Fitting a Helical Minibinder to a DUF3617 Protein

A binder for this site had to cover an exposed β-sheet on which hydrophobic side chains and glycines lay among charged groups. The chemical problem was to bury the nonpolar surface while accommodating the charges beside it. The target was a DUF3617 family protein from Alphaproteobacteria, possibly a single domain of it, and the binder was a 70-residue helical miniprotein. All structures and outcomes were computed, and none was measured experimentally.

Target sequence: MFGQLRPGTWGIRERGEDRARRVCLRSERDLVQLRHRGQSCRRIVIEDNASAATIQYSCGGSGYGRTSIRRESPDLVQLRTDGFDGGAPFSFEAEGRRVGDCR

Starting binder: SPEAIRERHARIIRRLVKDLIKYALKNKKSLDEFKEELRILINHFGEKELAKEIAEEAIKEFKKLKKKLQ

Predicted structure:
């Protein structure tokens, strides 16, 4: 699935939010670890095919999560992520759309 | 409410456990290997009694499904 996504800057908009956060998509963890960005975490690939992936990841004491991503095009994904940031639960859906190149 | 927060935590962890069982069965993990992965997963859950309940349920489900694949 991730090899089917165009690299570049992606806007990630959580459902219910007005603004998108921008991330540079360099590797799959840039979309998988939205609440644990920049952390080197242990990953388990639950599912990964041409149109969808589900990844679980653990960042030790910083928490862990599960991200499910569905590819609608090389520039558009729908994702859902659930987990714990430290001890604080998170659960949200988001749309990711490629908006340009990374600077 | 405290009950709603507990239910939200339980819902999240049960979803993750369900996927872990699927992973462990697909990759033909032993019961001991599954238990270790399960322990790592639930150590992040702050409600110890509920975490113990979820772990016991998960072990039973893994055993049941593994038996069906024989």
């Amino acid at each position: 699935m991730f090899g089917q996504l165009r690299p570049g800057t992606w806007g990630i908009r959580e459902r219910g939010e007005d603004r998108a956060r921008r991330v540079c998509l360099r590797s799959e963890r840039d979309l998988v670890q939205l609440r644990h960005r920049g952390q080197s975490c242990r990953r388990i690939v639950i599912e990964d095919n041409a149109s969808a992936a589900t990844i679980q990841y653990s960042c030790g004491g910083s928490g862990y999560g599960r991200t499910s991503i569905r590819r609608e095009s090389p520039d558009l994904v729908q994702l859902r992520t659930d987990g714990f940031d430290g001890g604080a639960p998170f659960s949200f859906e988001a749309e990711g759309r490629r908006v340009g190149d990374c600077r | 409410s405290p009950e709603a927060i507990r239910e939200r935590h339980a819902r999240i962890i049960r979803r993750l456990v369900k996927d872990l069982i699927k992973y462990a069965l697909k990759n033909k993990k032993s019961l001991d290997e599954f238990k270790e992965e399960l322990r790592i997963l639930i150590n992040h859950f702050g409600e110890k009694e509920l975490a113990k309940e979820i772990a016991e349920e998960a072990i039973k489900e893994f055993k049941k499904l593994k038996k069906k694949l024989q």

In the starting model, the binder's first helix ran from target Pro89 and Phe84, past Arg66, to Ile44 and Ile46. Its second helix faced target Arg42, Tyr64 and Phe84. Each mutant was made from the current lead, initially this design, and compared with it.

Mutant 1. Incorporating R15I was predicted to boost affinity greatly. Binder Arg15, in the first helix, had formed a salt bridge with target Asp82 but also lay near the like charges of target Arg66 and Arg80. Isoleucine gave up the bridge and still packed against Arg66. Relief of repulsion probably outweighed the lost ion pair, and this mutant became the current lead.

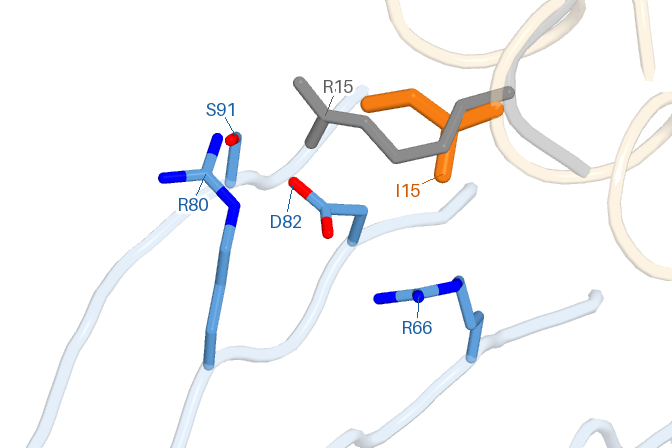
R15I near target Arg66, Arg80 and Asp82, with the old side chain gray, the new one orange and target residues blue. Dashes in these pictures mark polar contacts in a single prediction; some don't hold up in repeat predictions, and the text doesn't count them.

Mutant 2. Modelled binding after Y23F remained comparable. Binder Tyr23, farther along the first helix, rested on target Ile44 and Ile46. Phenylalanine kept both contacts and added Val45, suggesting that the hydroxyl was dispensable. The lead was unchanged.

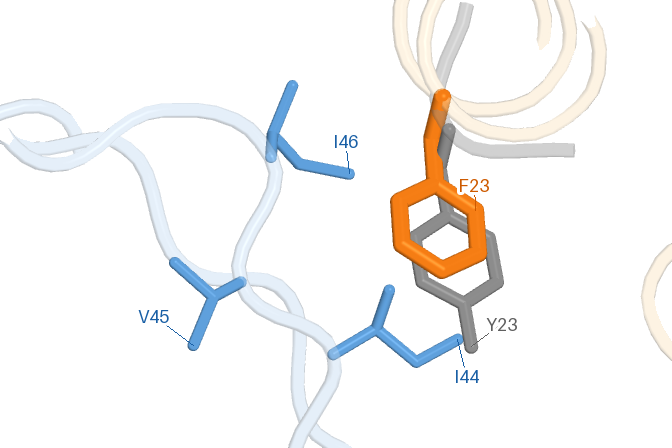
Y23F beside target Ile44, Val45 and Ile46.

Mutant 3. The substitution E37Y hurt predicted binding and was discarded. Binder Glu37, in the second helix, had formed a salt bridge with target Arg42. Tyrosine packed on target Ile44 instead, and binder Leu20 gained contact with target Gln56, but these apparently did not repay the lost charge pairing.

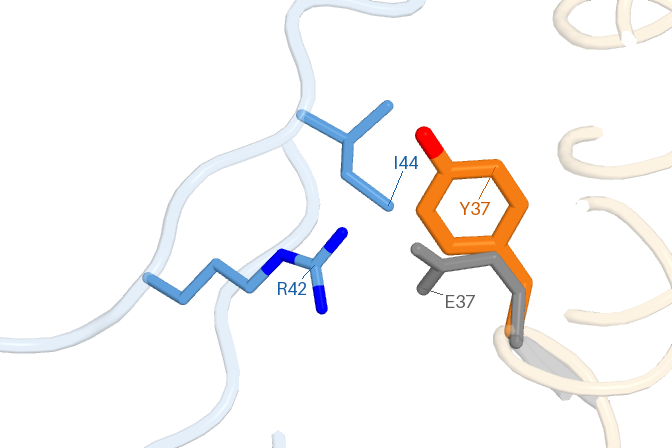
E37Y with target Arg42 and Ile44.

Mutant 4. Per the model, Y23H moved binding neither up nor down. Histidine preserved the tyrosine's packing on target Ile44 and Ile46 and hydrogen-bonded to the Val45 backbone. Binder His9 also gained a bond to the backbone of target Gly87. New hydrogen bonds can merely replace those made with water, which may explain the tie. Tyr23 stayed.

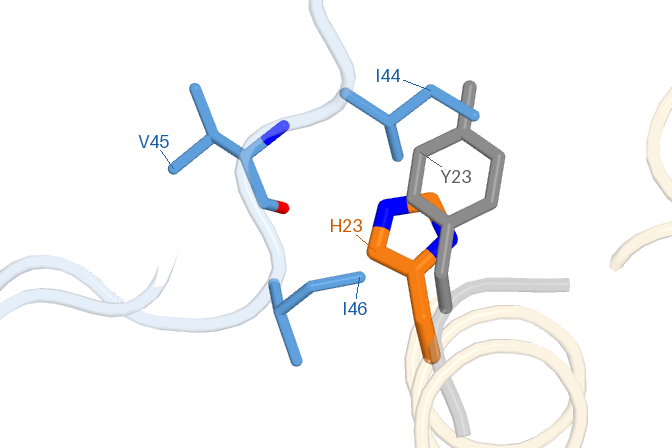
Y23H alongside target Ile44, Val45 and Ile46.

Mutant 5. Introducing R8M was not expected to alter affinity. Binder Arg8, early in the first helix, lay against target Pro89. Methionine retained that contact and reached Phe90, so a long neutral chain seemed an adequate replacement. The lead kept arginine.

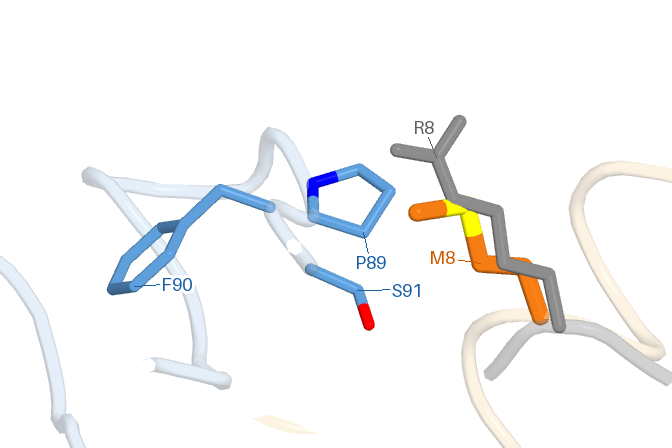
R8M near target Pro89 and Phe90.

Mutant 6. Computed binding after I13M was about the same, and the substitution was not adopted. Both isoleucine and methionine packed from the first helix onto target Phe84, which evidently accepted either nonpolar shape.

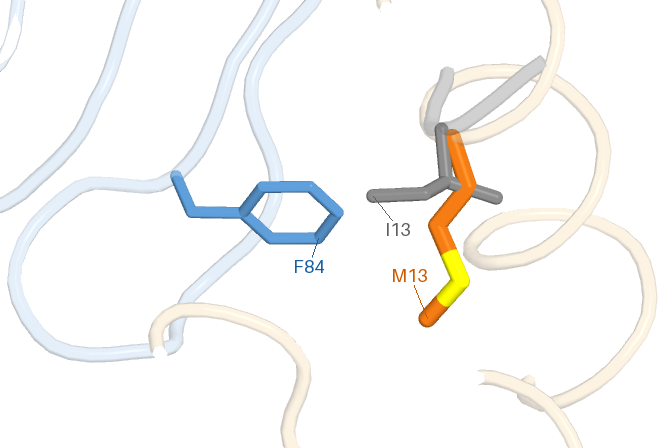
I13M next to target Phe84.

Mutant 7. Evaluation of H44V showed a drop in predicted binding. Binder His44, in the second helix, had hydrogen-bonded to the backbone of target Gly60. Valine still touched target Gly63, Tyr64 and Phe84 but lost Gly60. Glycine leaves the main chain accessible, and valine has no polar group with which to exploit that. His44 was retained.

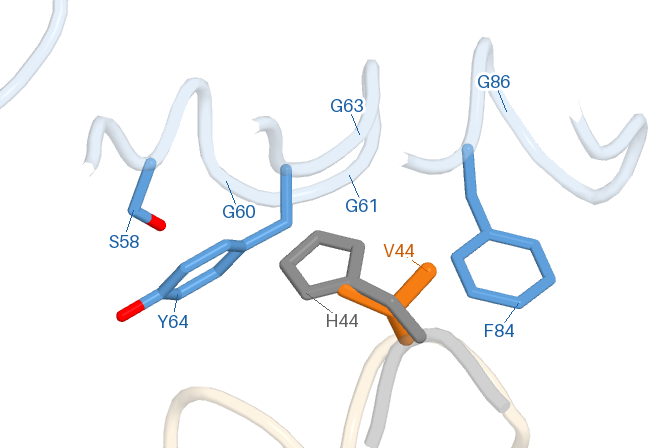
H44V among target Gly60, Gly63, Tyr64 and Phe84.

Mutant 8. With L41H, modelled binding fell sharply. Binder Leu41, in the second helix, had packed on target Tyr64, whereas histidine contacted target Ile44 and Tyr57. Binder His44 also lost its packing on target Gly63 and Tyr64. The polar ring appeared to disturb the fit around this tyrosine, and it was rejected.

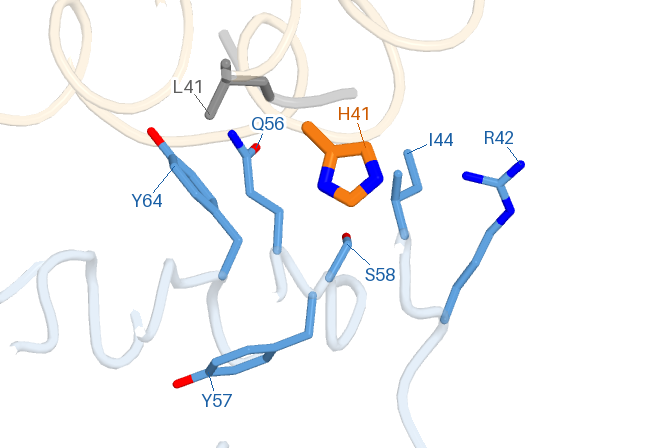
L41H with target Ile44, Tyr57 and Tyr64.

Mutant 9. Incorporating L20M was predicted to reduce affinity severely, so leucine stayed. Binder Leu20, in the first helix, only grazed target Ile44, Gln56 and Tyr64, and methionine still brushed the latter two. So small a change in contacts did not explain the loss.

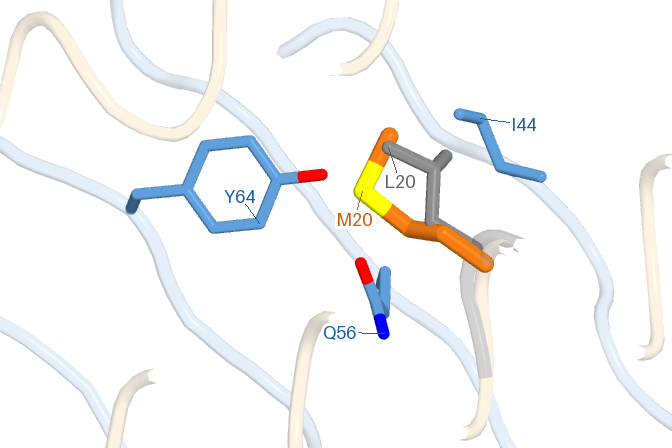
L20M near target Ile44, Gln56 and Tyr64.

Mutant 10. Predicted binding after I40N remained comparable. Binder Ile40, in the second helix, had leaned on target Tyr64, while asparagine made only glancing contact with target Arg42. A new hydrogen bond from binder His44 to target Ser58 may have compensated. The lead stood.

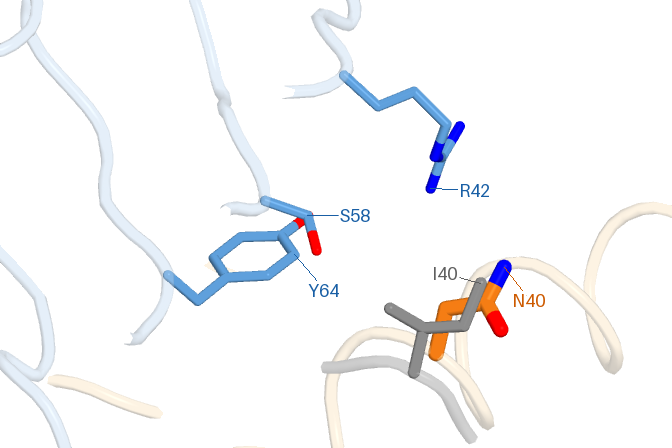
I40N with target Arg42, Ser58 and Tyr64.

Mutant 11. The substitution R8V hurt computed binding and was dropped. Valine touched target Pro89 as arginine had, but binder His9 and Ile12 lost that proline, and binder Leu41 lost target Tyr64. New contacts formed at target Arg42 and Ser58. Since methionine had been tolerated, the short, branched shape was a likelier cause than the missing charge.

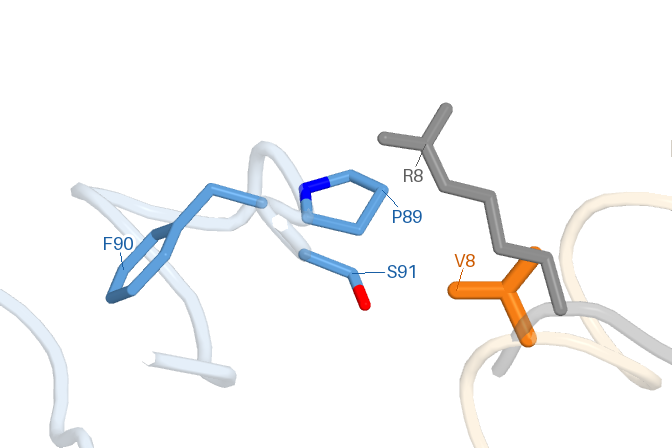
R8V beside target Pro89 and Phe90.

Mutant 12. In the model, F45Y moved binding downward. Binder Phe45, in the second helix, packed on target Phe84, and so did tyrosine. The contacts offered no explanation, although the hydroxyl may have added unwelcome bulk. The lead was unchanged.

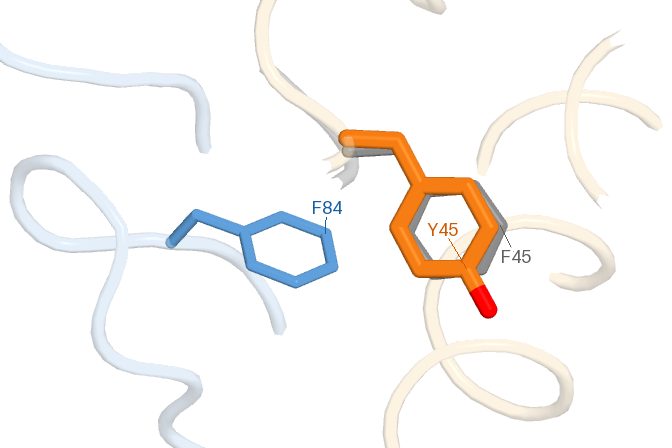
F45Y against target Phe84.

Mutant 13. Introducing D19S was expected to boost affinity. Binder Asp19, in the first helix, had touched target Ile46 and formed a salt bridge with target Arg66. Serine packed against Arg66 and hydrogen-bonded to it, while binder Ile15 lost its contact there. A small neutral group plausibly satisfied the arginine at a lower desolvation cost. R15I+D19S became the current lead.

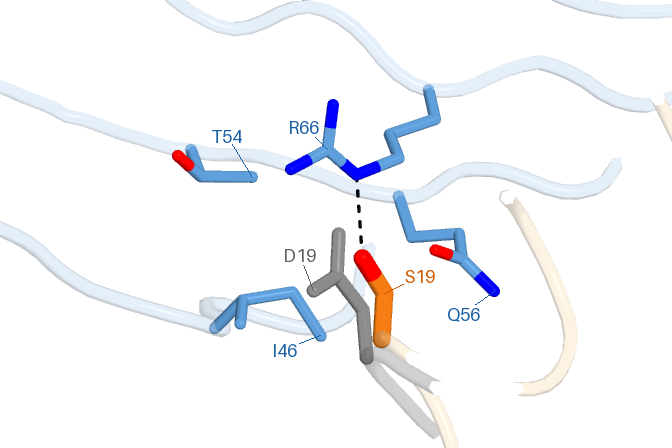
D19S with target Ile46 and Arg66.

Mutant 14. Modelled binding after F45S improved. In the current lead, binder Phe45 made only marginal contact with target Phe84, whereas serine packed against it. Binder Leu20 gained target Gln56, Ile40 gained target Tyr64, and His44 hydrogen-bonded to the backbone of target Cys59. Removing bulk probably let the helices settle better, consistent with the penalty for tyrosine. F45S was carried forward.

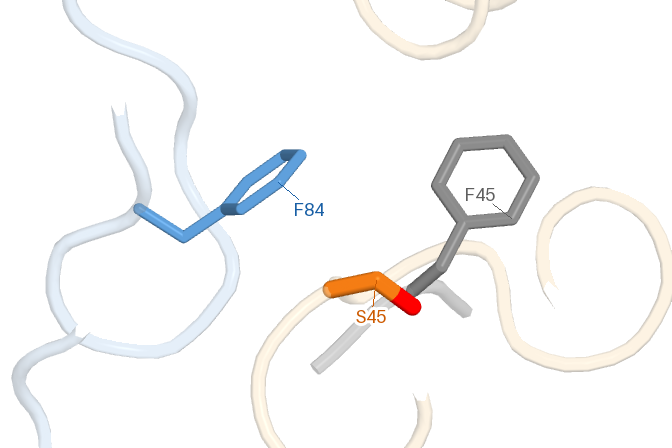
F45S next to target Phe84.

Mutant 15. When evaluated, L20H weakened predicted binding. Histidine kept the leucine's packing on target Gln56 and added hydrogen bonds to Gln56 and Tyr64, but binder Leu16 lost contact with Gln56. Together with the methionine result, this suggested that leucine's shape mattered more than extra bonds. Leu20 remained.

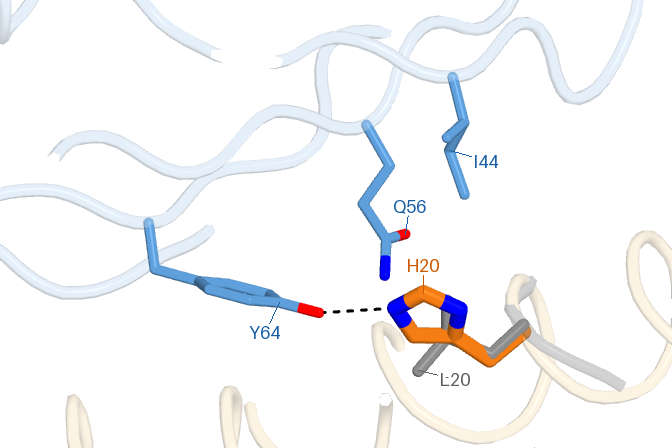
L20H with target Gln56 and Tyr64.

Mutant 16. Per the model, K26R left binding essentially level. Binder Lys26, late in the first helix, scarcely reached target Ile46, while arginine hydrogen-bonded to its backbone. A bond at the rim, competing with water, was presumably worth little. Lysine was kept.

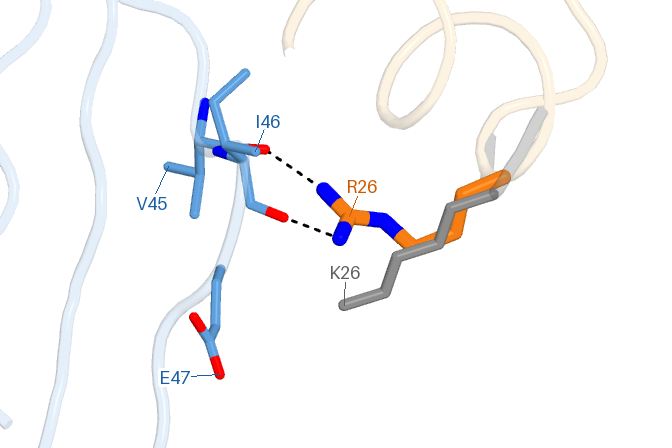
K26R near target Val45, Ile46 and Glu47.

Mutant 17. Incorporating I12F was predicted to reduce affinity greatly. Binder Ile12, in the first helix, had nestled against target Gly83, Phe84 and Pro89. The mutant adopted a different pose, with phenylalanine on target Gln56, Tyr64, Gly65 and Arg66. The ring was probably too large for the original niche, and it was rejected.

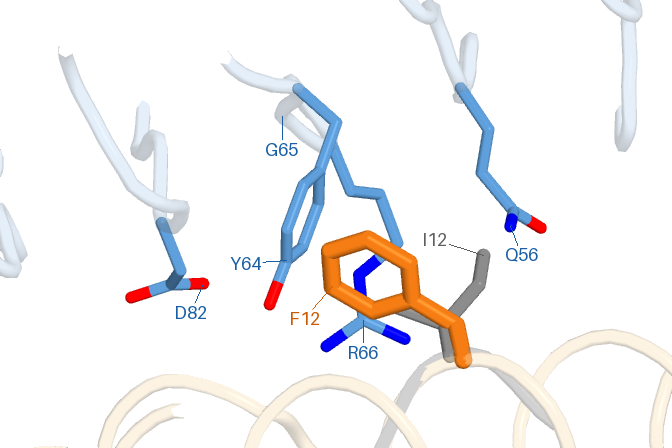
I12F with target Gln56, Tyr64, Gly65 and Arg66, the old binder laid onto the new pose.

Mutant 18. Computed binding after E37K deteriorated markedly. Lysine packed on target Ile44 and forfeited the glutamate's salt bridge with target Arg42. Binder Leu16 shifted off target Phe84, and Leu20 and Ile40 lost their target contacts. Tyrosine had also broken the bridge, and a positive charge near Arg42 likely compounded that loss. Glu37 stayed.

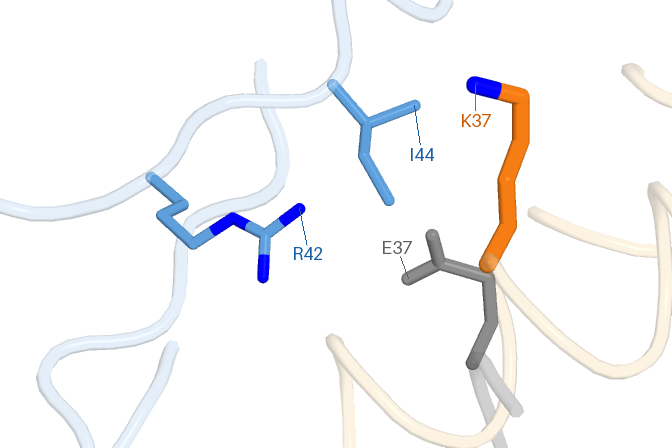
E37K with target Arg42 and Ile44.

The best design overall was R15I+D19S+F45S. Its predicted binding far exceeded that of the starting binder, and its interface was modelled with confidence.

Final binder: SPEAIRERHARIIRILVKSLIKYALKNKKSLDEFKEELRILINHSGEKELAKEIAEEAIKEFKKLKKKLQ

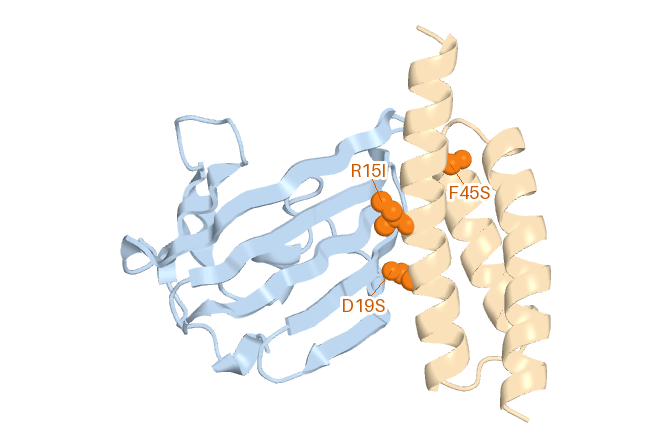
The final complex, with the target pale blue, the binder pale orange and the side chains that differ from the start as orange spheres.

For this target, the predictions favored a closely fitted nonpolar core. Binder Ile12 sat against target Gly83, Phe84 and Pro89, and Leu41 against target Tyr64. Binder Leu16, though never varied, spanned target Gln56, Tyr64, Arg66 and Phe84. Leucine was preferred at binder position 20, a small residue at 45 and a long chain at 8.

The two target arginines at the interface called for different partners. Arg42 was best served by glutamate at binder position 37, and Arg66 by neutral residues, isoleucine at 15 and serine at 19. The target's glycine-rich turn suited a hydrogen-bonding histidine at binder position 44. Binder positions 13, 23, 26 and 40 tolerated the alternatives tried.

The models argued against positive charge facing either arginine, aromatic bulk at binder positions 12 and 45, histidine at 20 or 41, methionine at 20, and valine at 8 or 44. Added hydrogen bonds alone did not reliably raise predicted affinity.